# A nanobody against a HicA family toxin

The starting design is a nanobody (VHH) with no reliably predicted position on its target, a type II toxin-antitoxin system HicA family toxin from Candidatus Accumulibacter. All structures and effects here are computed, and none is measured.

Target sequence: MTPPTVSNVEKFAKLRRALADMAGSANTSSRGFAALLREFGFCLRPPGGTGHVVVTHPAFMLGPDDEANYNGEHGKGNAIKRPYIKKFLKLVDSNKEALEGYLK

Starting nanobody: QVQLQESGGGLVQAGGSLTLSCAVSGLTSDDFAMGWFRQAPGKEREFVAAINWQYGKTYYTDSVKGRFTISRDNAKNTVFLQMNSLKPEDTAVYYCAALDVRRSPYWTRPEEYAYWGQGTQVTVSS

Folding the sequences together gives this model.
């Protein structure tokens, strides 16, 4: 008897779990966070002079209370501040249906 | 070139309904969001509703939720705004606009929209 395979798990749910785990971690690397956002399908624009990375997604857009950026802490320690990660967790939850349609 | 043309505006009594249309031409990809904005005399242009062209996700400002419905017909290259239960405060010029979703995530911000129609007047009388 084998356990349920990965095919029984939706891709959104897997990626959301990984993002939630990062939100609970004290030491999430900028590279790891960016990689997870790209797995969701986010496009990351390189930071200008402020260090902030602007993020877009082809399947949904942001309302007035949402922010789609984070500070990548250019040239310094590579940890992403936990509030940025929590912001993106709320963002993906608010757009779950669009992301599930995109990720299949 | 992308061109947007609104139609369907007019005079309607409070409590009435009206459907706005926005004919879209010149699109070369599906990577657009379509928005409706409105501007009353002496007021700033404000977000009303938006729809992602390819994926169909919709967004509304709070004051129109439950009363207005944005939709699209990709075969006719047309975006619609169905307005029900109209109120005098809905009186405004309504604009159709298009935003490249790869360039901006902020669909409630009029400055992020690259293409605009000329507008259609909606007047709601009491």
């Amino acid at each position: 008897m084998t356990p349920p395979t990965v095919s029984n798990v939706e891709k959104f749910a897997k990626l959301r779990r990984a993002l939630a785990d990062m939100a609970g971690s004290a030491n999430t690397s900028s590279r790891g966070f960016a990689a997870l956002l790209r797995e969701f399908g986010f496009c990351l624009r390189p930071p200008g002079g402020t260090g902030h990375v602007v993020v877009t997604h082809p399947a949904f857009m942001l309302g007035p209370d949402d922010e789609a950026n984070y500070n990548g802490e250019h040239g310094k320690g590579n940890a992403i501040k936990r509030p940025y990660i929590k912001k993106f967790l709320k963002l993906v939850d608010s757009n779950k249906e669009a992301l599930e349609g995109y990720l299949k | 070139q992308v061109q947007l043309q609104e139609s369907g505006g007019g005079l309607v009594q409070a409590g009435g309904s009206l459907t706005l249309s926005c004919a879209v031409s010149g699109l070369t990809s599906d990577d657009f969001a379509m928005g409706w904005f409105r501007q009353a005399p002496g007021k700033e242009r404000e977000f009303v509703a938006a729809i992602n062209w390819q994926y169909g996700k919709t967004y509304y400002t709070d004051s129109v939720k439950g009363r207005f419905t944005i939709s699209r017909d990709n075969a006719k290259n047309t975006v619609f705004l169905q307005m029900n239960s109209l109120k005098p405060e809905d009186t405004a010029v309504y604009y159709c606009a298009a935003l490249d979703v790869r360039r901006s995530p902020y669909w409630t911000r009029p400055e992020e929209y690259a293409y605009w129609g000329q507008g259609t007047q909606v007047t709601v009388s009491s």

Numbering runs sequentially along each chain, with no antibody scheme. Each step makes changes to the binder and is compared with the parent, the best design so far.

## The binder's CDR2 and CDR3 loops

Problem: Step 1 makes p.Asn52Trp in CDR2. How does it compare with the start?

Solution: It is predicted to bind worse. Neither design has a dependable pose, so contacts cannot explain the difference.

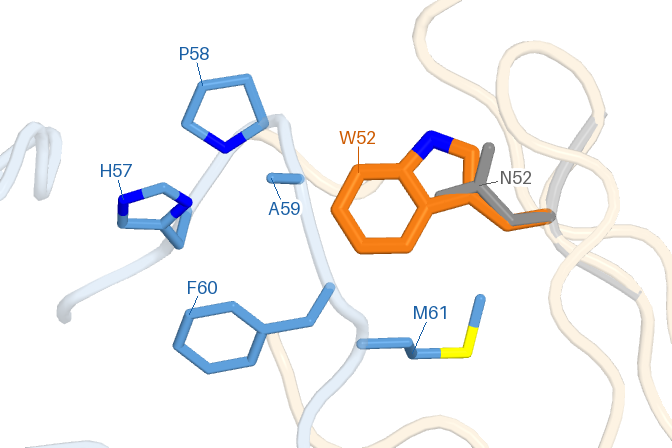
The p.Asn52Trp change near target His57 to Met61, with the old binder laid onto the new pose (old side chain gray, new orange, target blue). Each close-up shows one of several predicted models, with close polar atoms joined by dashes; the text goes by what most predictions agree on, which may be fewer bonds.

Problem: Step 2 makes p.Tyr106Arg in CDR3. What follows?

Solution: Predicted binding is improved, and this becomes the parent. The binder now has a credible pose, with Arg106 just brushing the target's Gly63, Pro64 and Asp66. A flexible, positive side chain may suit this acidic loop, though such light contact explains little.

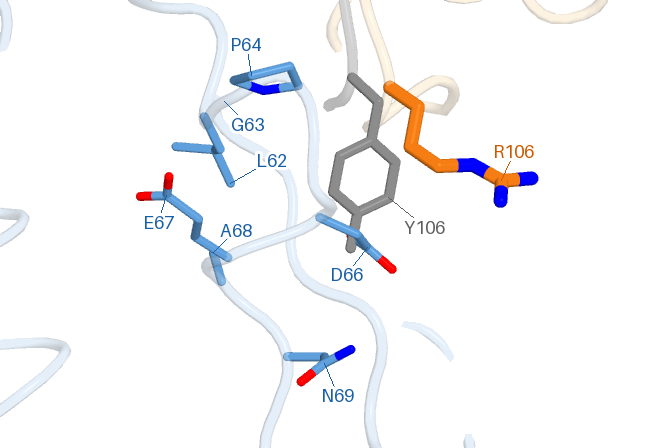
The p.Tyr106Arg change beside target Gly63, Pro64 and Asp66.

Problem: Step 3 repeats p.Asn52Trp on the new parent. How does it fare?

Solution: It is inferior by the score. The parent's Asn52 hydrogen-bonds to the backbone of target Pro58, whereas the variant has no reliable pose. A bulky indole probably cannot fit where the small amide does.

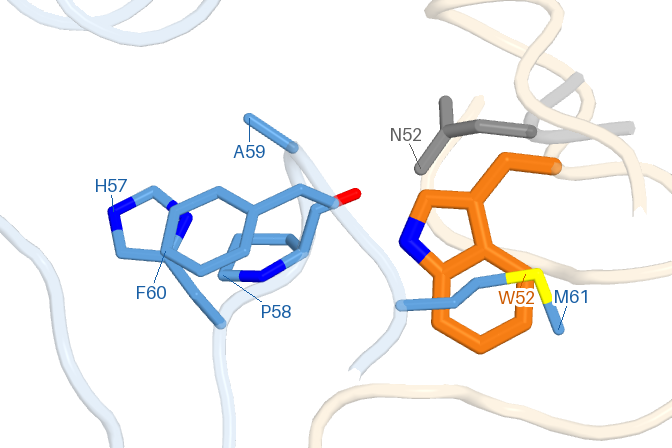
The p.Asn52Trp change near target Pro58 and Ala59.

## The binder around target Met61

Problem: Step 4 removes a hydroxyl from CDR2 with p.Tyr59Phe. What is the effect?

Solution: This is a predicted loss. Binder Tyr59 rests against target Met61 and hydrogen-bonds to its backbone, and with Phe the pose becomes uncertain. Since the ring remains, the missing hydroxyl is the likely cause.

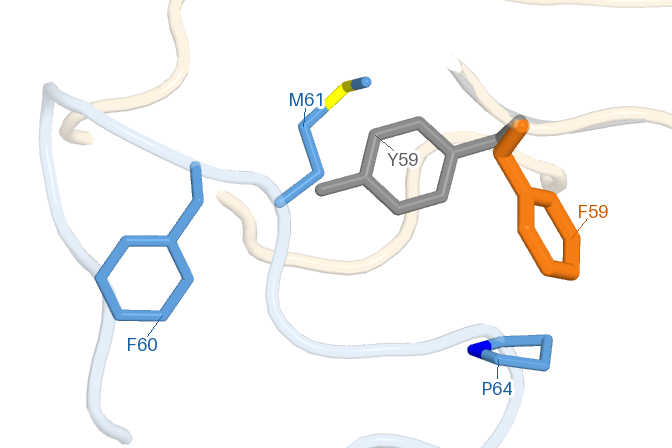
The p.Tyr59Phe change near target Met61, with the variant laid onto the parent's pose.

Problem: Step 5 makes p.Tyr59Trp/p.Thr108Trp, in CDR2 and CDR3. What do two indoles do?

Solution: Predicted binding is reduced. In the parent, Tyr59 holds target Met61 and Thr108 grazes target Pro64, but the variant cannot be placed with confidence. Either large ring might crowd the target loop, and their effects cannot be separated.

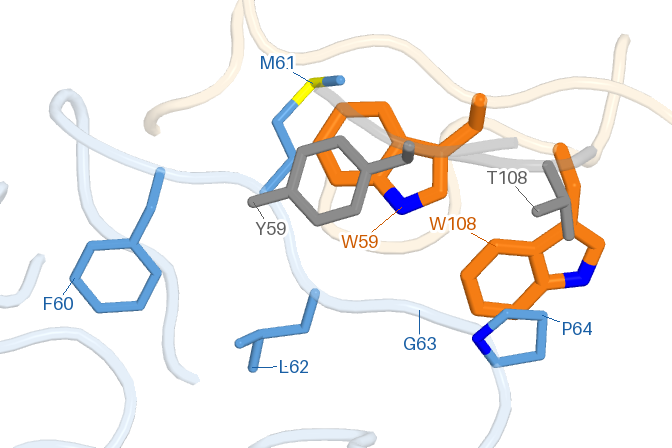
The p.Tyr59Trp/p.Thr108Trp changes with target Phe60 to Pro64.

Problem: Step 6 makes p.Tyr59Lys. How does a charged chain compare with the ring?

Solution: The variant is predicted to bind worse and has no dependable pose. Lysine can donate a hydrogen bond, but it probably lacks the flat, rigid surface that tyrosine lays against target Met61.

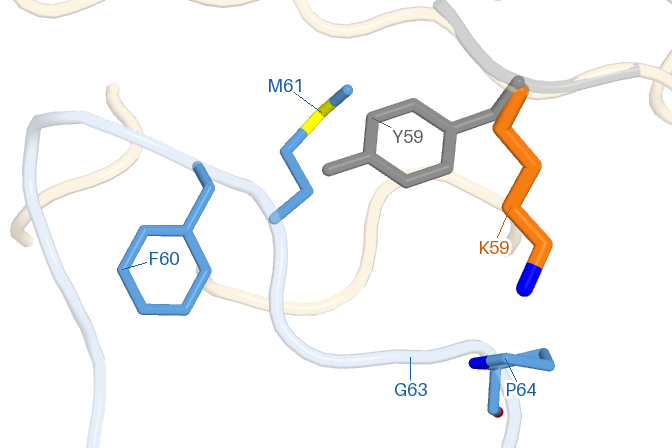
The p.Tyr59Lys change near target Met61, with the variant laid onto the parent's pose.

Problem: Step 7 makes p.Asp31Glu/p.Tyr59Ser, in CDR1 and CDR2. What is the result?

Solution: The pair is inferior by the score, with no trustworthy pose. The parent's Asp31 only skims target Pro58, while its Tyr59 both packs and bonds at target Met61. Serine's hydroxyl may sit too far back to do the same, although neither change is tested alone.

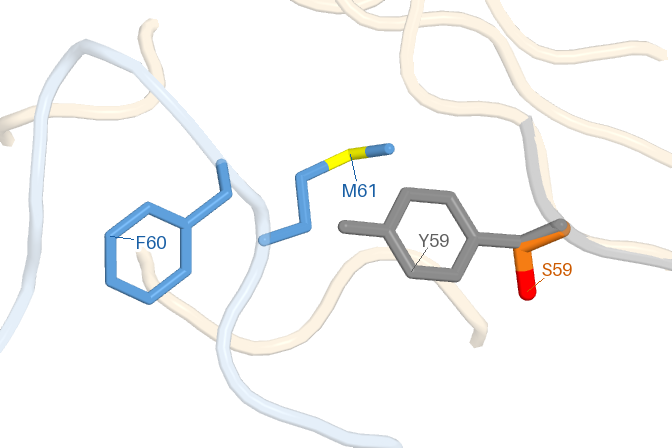
The p.Tyr59Ser change near target Phe60 and Met61, with the variant laid onto the parent's pose.

## The binder around target Pro58 and Ala59

Problem: Step 8 reverses a CDR3 charge with p.Arg102Glu. What happens?

Solution: Predicted binding is reduced. Binder Arg102 lies against target Cys43 and Pro58, and its backbone hydrogen-bonds to the target's strand residues Arg45 and Thr56. With Glu, the pose is uncertain. The shorter side chain may pack less well, or its charge may disturb CDR3.

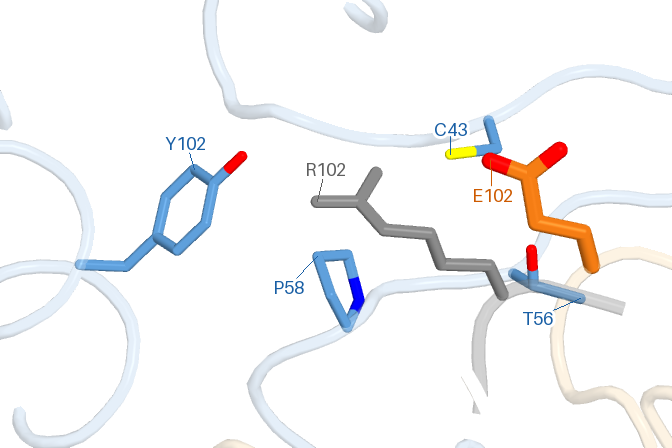
The p.Arg102Glu change near target Cys43, Thr56 and Pro58.

Problem: Step 9 makes p.Ala33Lys in CDR1. How does the longer side chain fare?

Solution: It brings a predicted loss. Binder Ala33 has no lasting contact with the target, yet the lysine variant has no reliable pose. No lost contact at this position explains that, though lysine may crowd its neighbours.

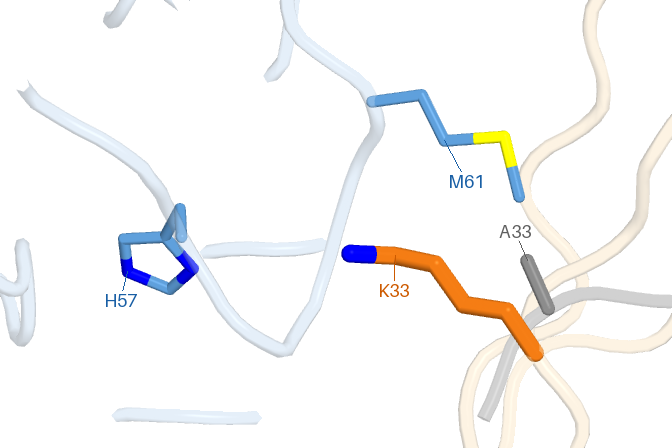
The p.Ala33Lys change near target His57 and Met61.

Problem: Step 10 makes p.Tyr55Pro in CDR2. What is the outcome?

Solution: The design is predicted to bind worse. Binder Tyr55 leans on target Pro58 and Ala59 and on the target's helical Tyr102, whereas the proline variant cannot be confidently placed. Proline has no hydrogen-bond donor and may also distort the loop.

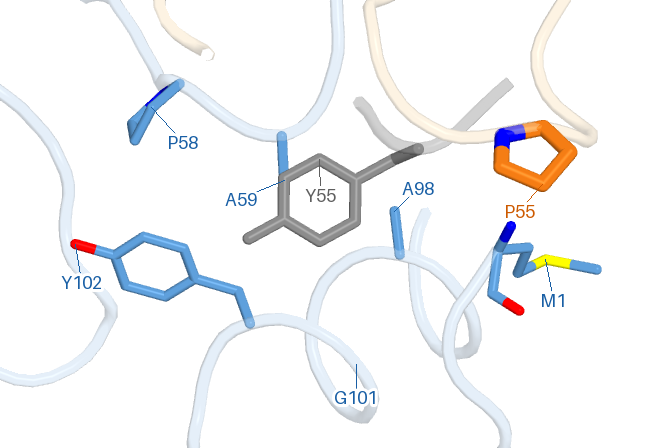
The p.Tyr55Pro change near target Pro58, Ala59 and Tyr102, with the variant laid onto the parent's pose.

Problem: Step 11 makes p.Tyr55Ile. How does a branched hydrocarbon compare?

Solution: It is inferior by the score. Tyrosine's packing on target Pro58, Ala59 and Tyr102 gives way to an uncertain pose. Hydrophobicity alone seems insufficient here, and branching near the backbone may be awkward.

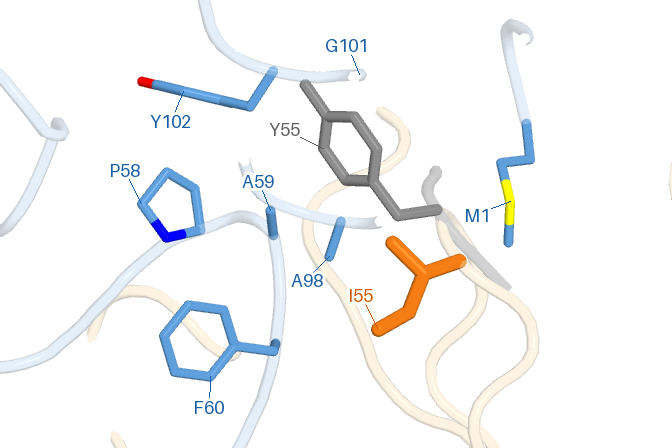
The p.Tyr55Ile change near target Pro58, Ala59 and Tyr102.

Problem: Step 12 makes p.Tyr55Ser. What does a small polar residue do?

Solution: It gives a large predicted gain and becomes the parent. Ser55 gives up tyrosine's contacts with target Pro58 and Tyr102, but hydrogen-bonds to the backbone of target Ala59 and nestles against Ala59 and Ala98.

Other contacts appear too: binder Gln54 packs against target Ala59, binder Val101 meets target Met61, and binder Lys57 bonds to the backbone of target Ser94. Serine probably lets CDR2 settle closer, being smaller than tyrosine and offering a hydroxyl that proline and isoleucine lack.

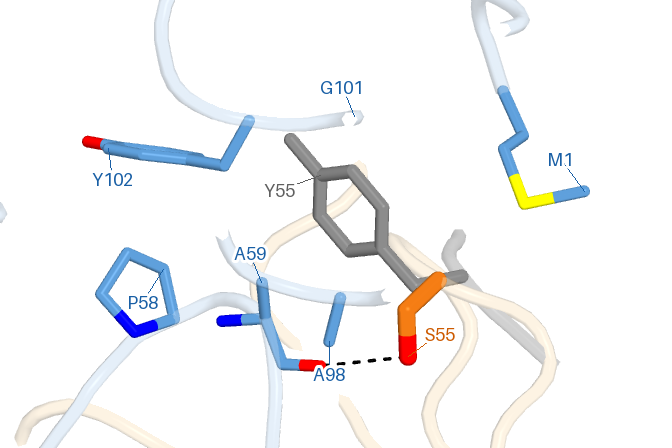
The p.Tyr55Ser change near target Pro58, Ala59 and Ala98.

## CDR3 along target Met61 to Asp66

Problem: Step 13 exchanges one positive residue for another with p.Arg109Lys. What is the effect?

Solution: Predicted binding is essentially unchanged, and the parent stays. Binder Arg109 forms a salt bridge with target Asp65, while Lys109 makes no persistent contact. The bridge therefore seems to contribute little.

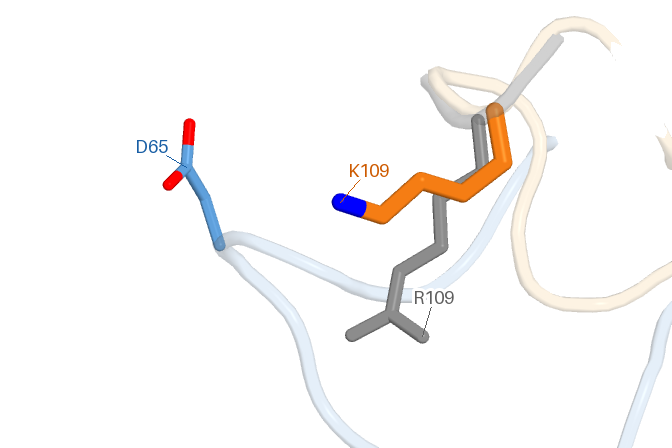
The p.Arg109Lys change near target Asp65.

Problem: Step 14 makes p.Arg103Asn/p.Trp107Arg in CDR3. How does the pair fare?

Solution: It is predicted to bind far worse, and no dependable pose remains. In the parent, the backbone of Arg103 bonds to target Arg45, while Trp107 covers target Met61, Leu62, Gly63 and Pro64 and bonds to the Leu62 backbone. Putting a charge on this largely nonpolar stretch is a plausible cause, but Asn103 may also contribute.

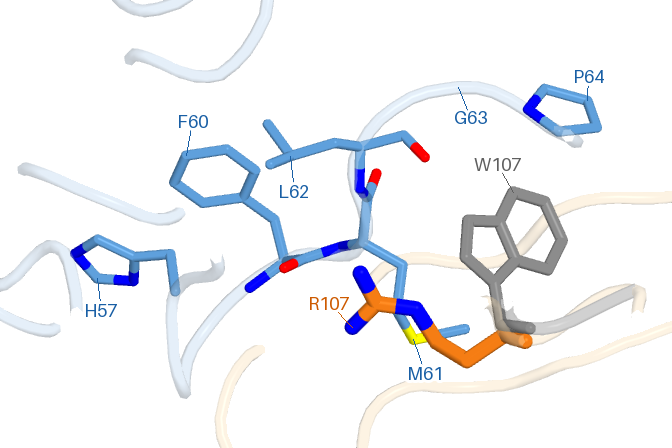
The p.Trp107Arg change near target Met61 to Pro64, with the variant laid onto the parent's pose.

Problem: Step 15 makes p.Trp107Gln alone. What follows?

Solution: Predicted binding is greatly reduced. Gln107 keeps a hydrogen bond to the backbone of target Leu62, but packs only against target Met61. Elsewhere, binder Gln54 leaves target Ala59, binder Lys57 loses a bond to target Asn95, and the Arg109 salt bridge breaks. The retained hydrogen bond apparently cannot make up for a broad aromatic face.

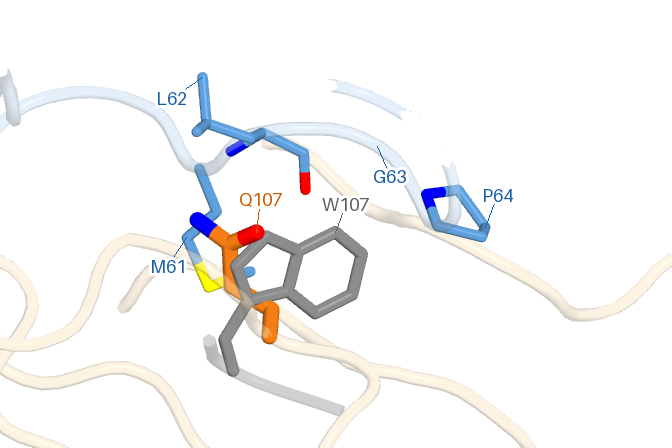
The p.Trp107Gln change beside target Met61 to Pro64.

Problem: Step 16 makes p.Arg103Gln/p.Trp107Tyr. How does this pair compare?

Solution: It is superior by the score and replaces the parent. Gln103 preserves the bond to target Arg45, which uses the binder's backbone. Tyr107 no longer reaches target Pro64, but covers Met61, Leu62 and Gly63 and pairs backbone to backbone with Leu62.

Binder Pro105 gains its own backbone bond with target Leu62, and both Pro105 and Arg106 now pack against that residue. Meanwhile, binder Lys57 loses its bonds to target Ser94 and Asn95, and binder Arg102 leaves target Pro58. A smaller aromatic ring may let CDR3 lie closer, or Gln103 may relieve repulsion from target Arg45. Neither change can be credited alone.

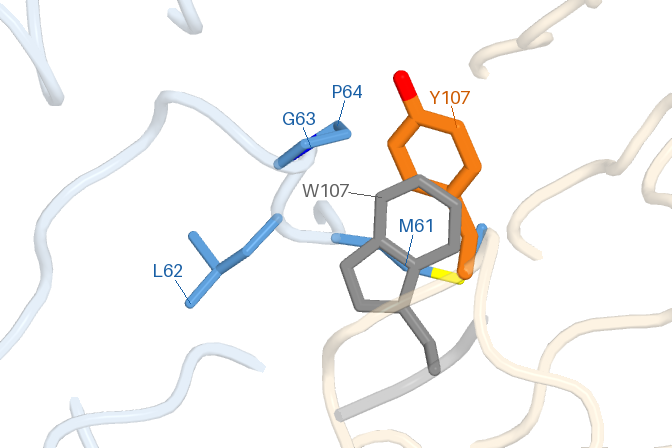
The p.Trp107Tyr change beside target Met61 to Pro64.

## The whole interface

The best design overall carries p.Tyr55Ser/p.Arg103Gln/p.Tyr106Arg/p.Trp107Tyr. It is predicted to bind far better than the start, with moderate confidence in the modelled interface.

Final nanobody: QVQLQESGGGLVQAGGSLTLSCAVSGLTSDDFAMGWFRQAPGKEREFVAAINWQSGKTYYTDSVKGRFTISRDNAKNTVFLQMNSLKPEDTAVYYCAALDVRQSPRYTRPEEYAYWGQGTQVTVSS

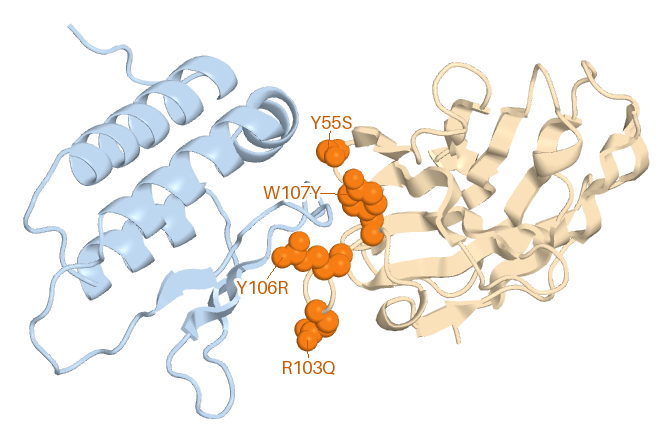
The final complex, with the target pale blue, the binder pale orange and the changed side chains as orange spheres.

The predictions favor a binder that grips the target loop from Pro58 to Asp66, combining hydrogen bonds to its backbone with packing around Ala59, Met61 and Leu62.

In CDR2, they favor compact polar residues, Asn52 and Ser55, bonding to target Pro58 and Ala59, with Gln54 packed alongside. Binder position 59 appears to need both the ring and the hydroxyl of tyrosine. Binder Ala33, Val101 and Tyr107 add nonpolar contact with target Met61.

In CDR3, they favor an aromatic residue at 107 and arginine at 106, which in the final model bonds to the backbone of target Gly63 and Asp66. Binder Pro105 and Tyr107 pair with the target Leu62 backbone, while the backbones of binder Arg102 and Gln103 hold target Thr56 and Arg45. The salt bridge from binder position 109 looks dispensable.

On the binder, the predictions argue against lysine at 33, tryptophan at 52, proline or isoleucine at 55, replacing Tyr59, glutamate at 102, and giving up the aromatic ring at 107.